Q: The target is a bacterial HTH arsR-type domain-containing protein: MDAIQTVKALGALAHETRLSVFRMLVQAGPEGLTPGVIAETLEMPAPPLSFHLKELTQAGLIVARPEGRKIHYSANFTAMNELVGYLTENCCGGQACEVDAAGAACC

The starting binder is a nanobody, numbered sequentially along its chain: QLQLVESGGGLVQAGGSMRLSCAASGTIINYEMGWHRQAPGKQRELVAKIAFEYTSYDDSVKGRFTISRDNTKNTVYLQMNSLKVEDTAVYYCAARDLIHGELSYWGQGTQVTVSS

Predicted structure:
């Protein structure tokens, strides 16, 4: 993932609804959820949700998959890992960026 | 097949508190979990539901009842505060599979009686 793709992904996540949708799909795992289940869970209308799903898809963060007569959306776990990897690469002069049980921050 | 067992019901004075528990026989993280109640002579009604981190409540219990869950214990709770005589009912735990969307499971119910 390059800097342009990273900015696009971060921009797509910089919205309360899109962040909620993305986190929900991460928790649902590889099988994902239908738009109907997502809309019902978030108590929101289908047209606004469709717009947010399009934005997340165009940013490469979620994937639409046909499953019988329905469309399932799932998180793009490869893109998620690449995003986190890009943000944390070369942290602290080349050390891994992590927080341990002693409360030490990255670095 | 998910099995649900409610507990924690009983007799309580008006204004009191009670916590109901619903133990599930398996993983609940991908289920919509809910509490319903049926008072004598009335239809069963939704009280509260939880899916992932999102909760929803019937207007009659907002601010008084709190649904929560512990995914590591496969258990859902209903904390009921400021209880009223009108809250007297059999309380049922329910589960709906969010991934497949077609299955619902019900417990056998626990009686809650609020005395004045």
């Amino acid at each position: 993932m390059d800097a342009i793709q990273t900015v696009k992904a971060l921009g797509a996540l910089a919205h309360e609804t899109r962040l909620s949708v993305f986190r929900m799909l991460v928790q649902a795992g590889p099988e994902g959820l239908t738009p109907g289940v997502i809309a019902e869970t978030l108590e929101m209308p289908a047209p606004p949700l469709s717009f947010h799903l399009k934005e997340l898809t165009q940013a490469g963060l979620i994937v639409a998959r046909p499953e019988g007569r329905k469309i399932h959306y799932s998180a793009n776990f490869t893109a998620m890992n690449e995003l986190v990897g890009y943000l944390t690469e070369n942290c602290c002069g080349g050390q891994a960026c992590e927080v341990d049980a002693a409360g030490a921050a990255c670095c | 097949q998910l099995q649900l067992v409610e507990s924690g019901g009983g007799l309580v004075q008006a204004g009191g508190s009670m916590r109901l528990s619903c133990a599930a026989s398996g993983t609940i993280i991908n289920y919509e979990m809910g509490w319903h109640r049926q008072a004598p002579g009335k239809q069963r009604e939704l009280v509260a539901k939880i899916a992932f981190e999102y909760t929803s409540y019937d207007d009659s219990v907002k601010g008084r009842f709190t649904i929560s869950r512990d995914n590591t214990k496969n258990t859902v709770y209903l904390q009921m505060n400021s209880l009223k005589v009108e809250d007297t009912a059999v309380y049922y735990c329910a589960a709906r599979d969010l991934i497949h969307g077609e299955l619902s499971y019900w417990g056998q119910g626990t009686q809650v009686t609020v005395s004045s």

A: All structures and effects here are computed predictions, with nothing measured in a lab.

Q: Will the target be bound less tightly after Y54->M + L98->W?

A: Yes, far less tightly, the prediction says. In the starting binder, Y54 in CDR2 hydrogen-bonds to target S20 and rests against M24, T41 and L42, while L98 in CDR3 touches target V37. The variant cannot be placed reliably, and neither edit can be blamed alone.

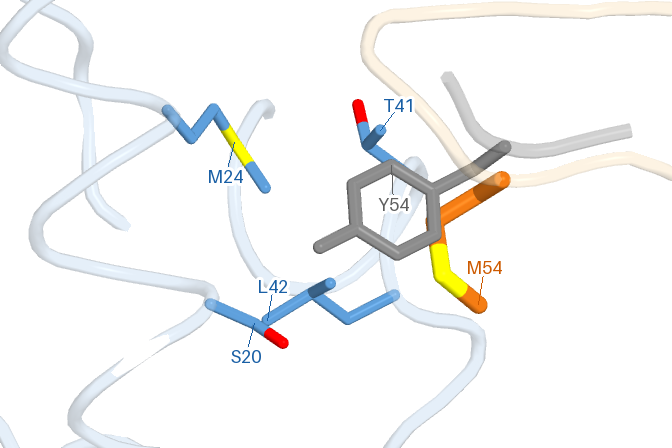
Y54->M beside target S20, M24, T41 and L42, with the old side chain gray, the new orange and target residues blue. Here and below, any dashes link polar atoms that lie close in one sampled model; the text counts only contacts that most of the models share.

Q: Would N30->S + S56->T bind better or worse than the starting design?

A: Neither; predicted binding is about the same. Binder position 30 in CDR1 gives up only a glancing touch on target Q27 and A28, and neighboring I29 now meets Q27. Threonine at 56 keeps a hydroxyl and the hydrogen bond to target E43. The start remains the incumbent, the best design so far.

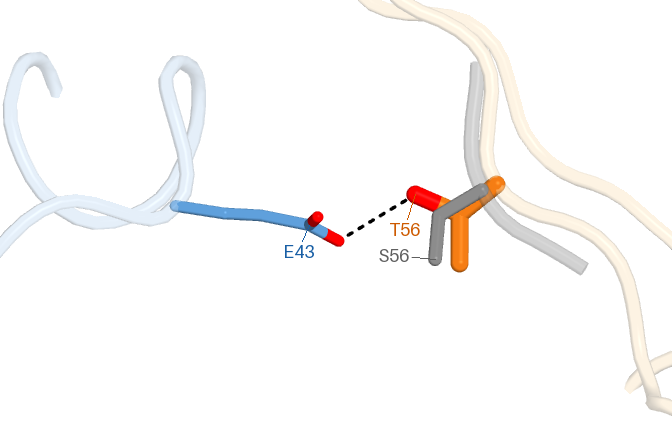
S56->T beside target E43.

Q: If the binder carried E32->Y + R96->N, would binding get stronger?

A: No, it is predicted to weaken. Binder E32 sits near the like-charged target E40, with which binder R96 forms a salt bridge. Losing that bridge may outweigh any relief from repulsion, though the variant's placement is uncertain.

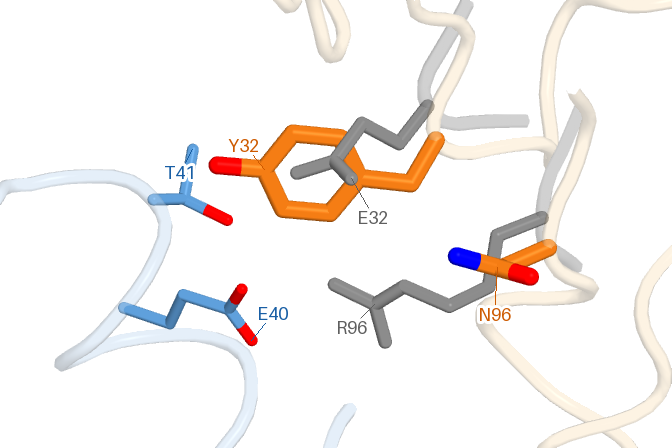
E32->Y + R96->N near target E40 and T41.

Q: Should Y54->T be considered a gain-of-binding variant?

A: No, it loses predicted binding. Of the tyrosine's four target partners, threonine keeps only T41. It is probably too short to cover this helical patch, and a new hydrogen bond from binder H100 to target E31 does not compensate.

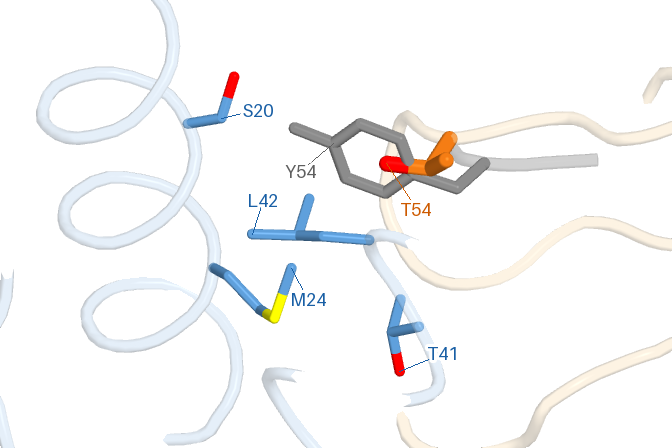
Y54->T beside target S20, M24, T41 and L42.

Q: Will the grip loosen after Y54->W + S56->R?

A: No, it is predicted to tighten, and both edits enter the incumbent. Tryptophan loses the hydrogen bond but spreads across target S20, R23, M24, T41 and L42. Arginine forms a salt bridge with target E43, and binder E53 gains a hydrogen bond to target Q27. Broader coverage and charge pairing may both contribute.

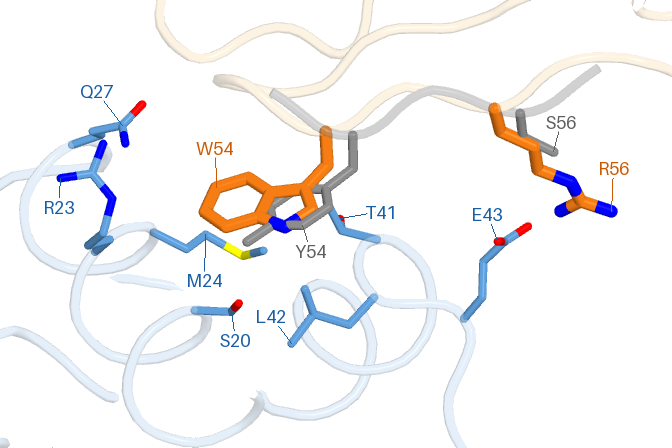
Y54->W + S56->R with target S20, R23, M24, Q27, T41, L42 and E43.

Q: Would R56->F + R96->Y bind better or worse than this incumbent?

A: Far worse, as modelled. Phenylalanine still touches target E43 but cannot pair with its charge, and tyrosine loses the bridge to target E40 without finding a stable partner. Removing two salt bridges probably explains the drop.

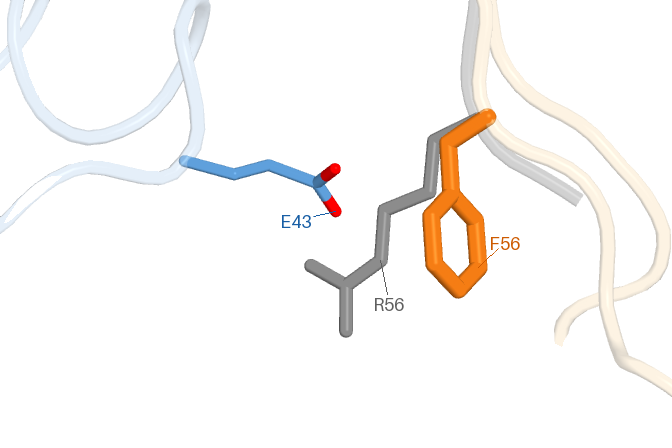
R56->F beside target E43.

Q: With R56->E + I99->Y, would binding get stronger?

A: No, it is expected to weaken. Binder Y99 extends from target E31 to G32 and L33 and hydrogen-bonds to the A28 backbone. But binder E56 now faces the equally negative target E43, which plausibly outweighs those additions.

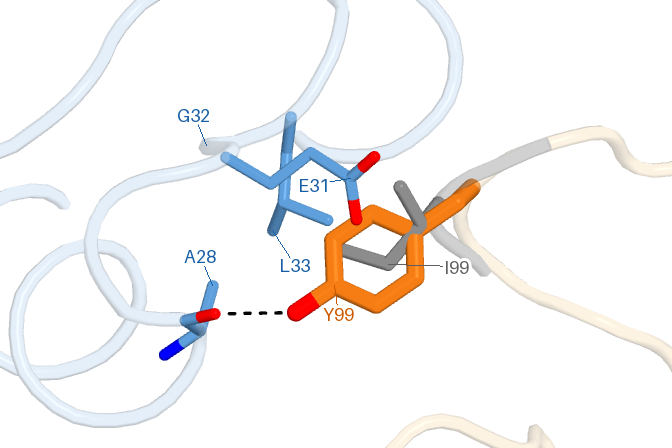
I99->Y beside target A28, E31, G32 and L33.

Q: Does E53->G + I99->P count as a gain of binding?

A: No, the predicted loss is large. Glycine forfeits the salt bridge to target R23 and the hydrogen bond to Q27, while proline trades target E31 for L33 and H72. Either edit could also disturb its loop's backbone.

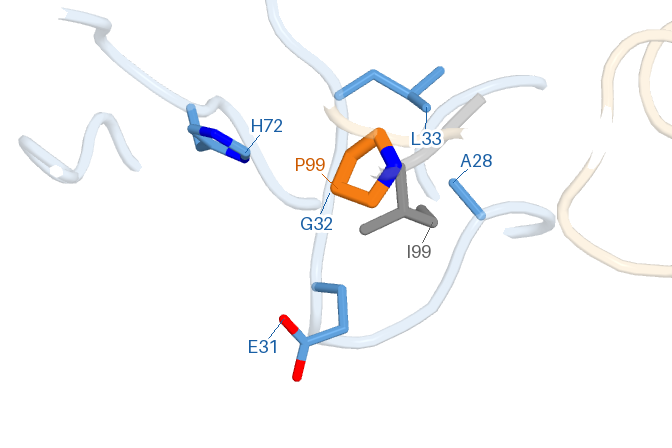
I99->P with target A28, E31, G32, L33 and H72.

Q: Will the target be held less tightly after R56->K + G101->E?

A: No, more tightly in the prediction, so both are carried forward. Lysine preserves the bridge to target E43. In CDR3, where glycine had no lasting contact, glutamate hydrogen-bonds to target T34, leans on V37 and forms a salt bridge with K70.

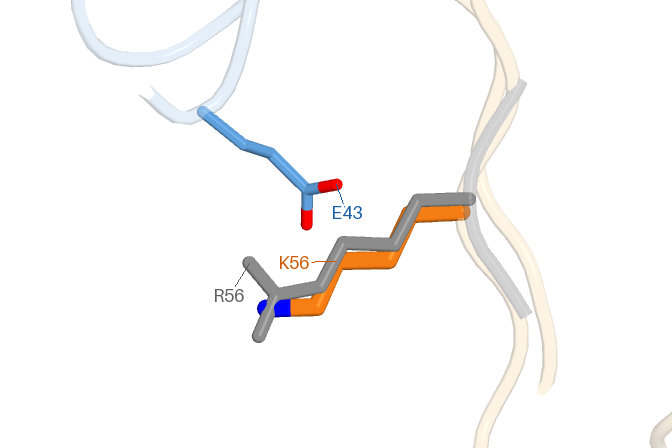
R56->K beside target E43.

Q: Would the reversal K56->R bind better or worse than the incumbent?

A: Neither; computed binding is about equal, and K56 stays. Both positive side chains pair with target E43, which points to binder E101 as the source of the previous step's gain.

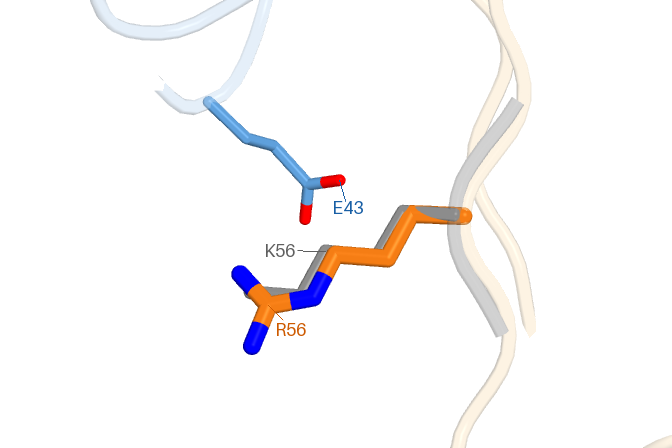
K56->R beside target E43.

Q: If the binder carried I99->T, would binding strengthen?

A: No, predicted binding stays about the same, and I99 is retained. The smaller, polar threonine still touches target E31, suggesting that this loop contact does not require a strongly hydrophobic residue.

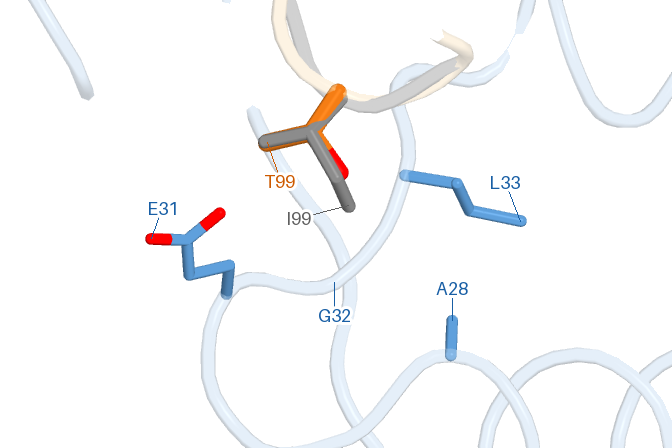
I99->T beside target A28, E31, G32 and L33.

Q: Is F52->L + L98->V a gain-of-binding variant?

A: No, predicted binding falls sharply. Binder F52 in CDR2 lies against target M24, Q27, A28 and L33, and binder L98 against target V37. Smaller side chains may underfill these sites, but there is no dependable structure to confirm it.

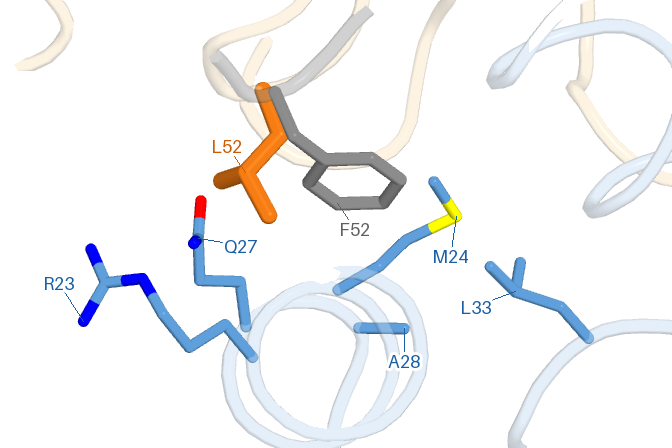
F52->L, laid onto the earlier design's pose, with target R23, M24, Q27, A28 and L33.

Q: Will binding be looser after L98->K + I99->K?

A: Yes, far looser in the prediction. The lysines keep the old contacts and add salt bridges to target E40 and E31, respectively, while binder K49 loses its bridge to E40. These contacts do not readily explain so large a loss; stripping water from the new charges may be costly.

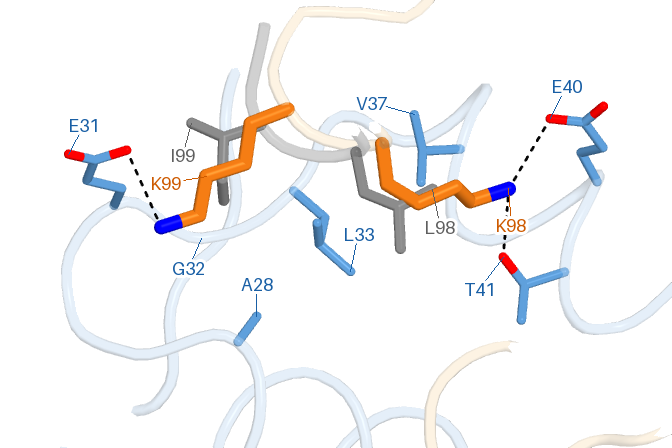
L98->K + I99->K with target A28, E31, G32, L33, V37, E40 and T41.

Q: Would E101->L bind better or worse than the incumbent?

A: Worse, as computed. Leucine still touches target V37 but loses the T34 hydrogen bond and K70 salt bridge, so glutamate's value appears to lie in its carboxylate.

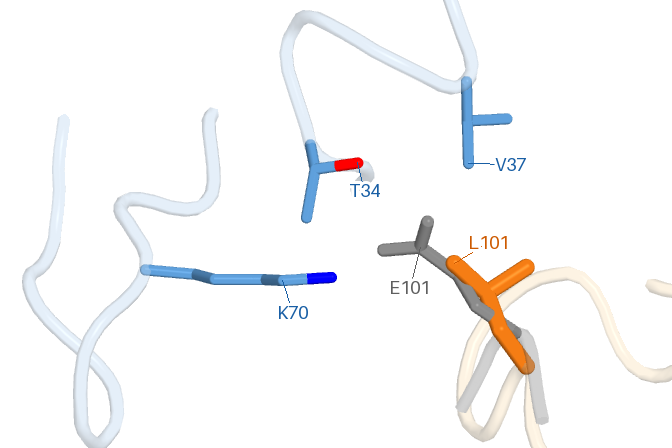
E101->L beside target T34, V37 and K70.

Q: Would L98->M + E101->W strengthen binding?

A: No, modelled binding weakens. Methionine reaches target L33 as well as V37, while binder F52 loses touch with L33. Tryptophan lies against target V37 and E40, but bulk seems a poor substitute for the polar links to T34 and K70.

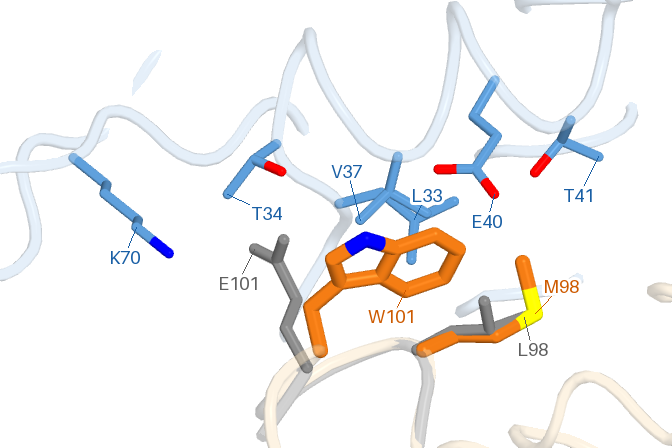
L98->M + E101->W with target L33, T34, V37, E40, T41 and K70.

Q: Should R96->Y + E101->T be considered a gain?

A: No, it is a large predicted loss. Tyrosine again finds no stable partner, and threonine only grazes target V37 and K70. The likely cause is that CDR3 loses its salt bridges to both target E40 and K70.

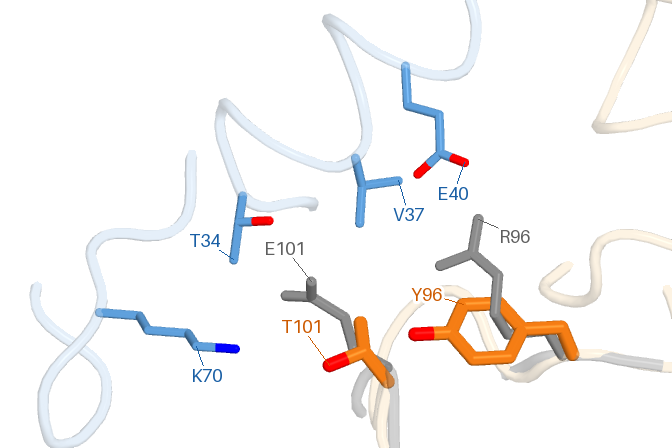
R96->Y + E101->T with target T34, V37, E40 and K70.

Q: Will the target be bound less tightly after W54->Y + L98->M?

A: Yes, less tightly by prediction. Tyrosine regains its hydrogen bond to target S20 and methionine keeps target V37, but binder E53 loses its bond to target Q27. This fits a preference for tryptophan, although the step does not separate the edits.

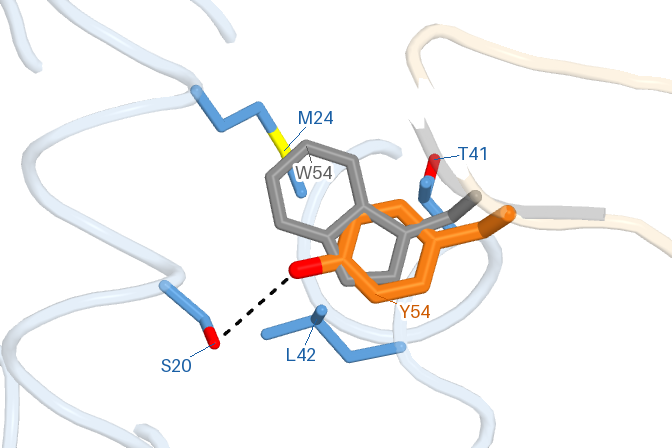
W54->Y beside target S20, M24, T41 and L42.

Q: Would F52->Y bind better or worse than the incumbent?

A: Better, according to the prediction, and the edit is kept. Tyrosine retains an aromatic ring against target M24, Q27, A28 and L33. The partners are unchanged, so the contacts do not explain why the added hydroxyl helps.

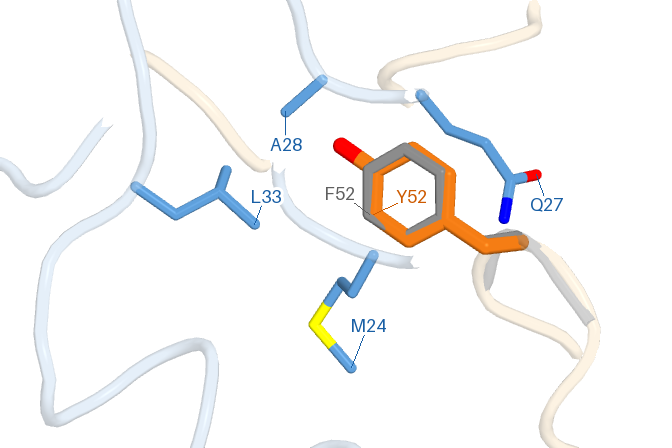
F52->Y beside target M24, Q27, A28 and L33.

Q: Which design is best overall?

A: The one carrying F52->Y + Y54->W + S56->K + G101->E, which has a confidently modelled interface and is predicted to bind far better than the start: QLQLVESGGGLVQAGGSMRLSCAASGTIINYEMGWHRQAPGKQRELVAKIAYEWTKYDDSVKGRFTISRDNTKNTVYLQMNSLKVEDTAVYYCAARDLIHEELSYWGQGTQVTVSS

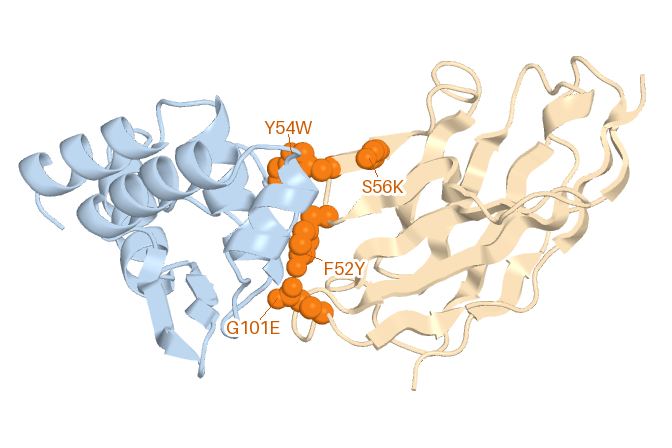
The final complex, with the target pale blue, the binder pale orange and side chains that differ from the start as orange spheres.

Q: What does this target want from a binder?

A: The predictions favor large aromatics in CDR2: tyrosine at 52 against target M24, Q27, A28 and L33, and tryptophan at 54 across target S20, M24, T41 and L42.

Around them, they favor complementary charges. Binder E53 pairs with target R23, lysine or arginine at 56 with target E43, binder K49 and R96 with target E40, and binder E101 with target K70 while hydrogen-bonding to T34.

Binder position 99 accepts isoleucine or threonine. Leucine is the safest choice at 98, against target V37, although its replacements all come with a second edit. The predictions argue against shrinking the aromatics, placing an acid at 56, putting lysines at both 98 and 99, or trading the established salt bridges for uncharged bulk.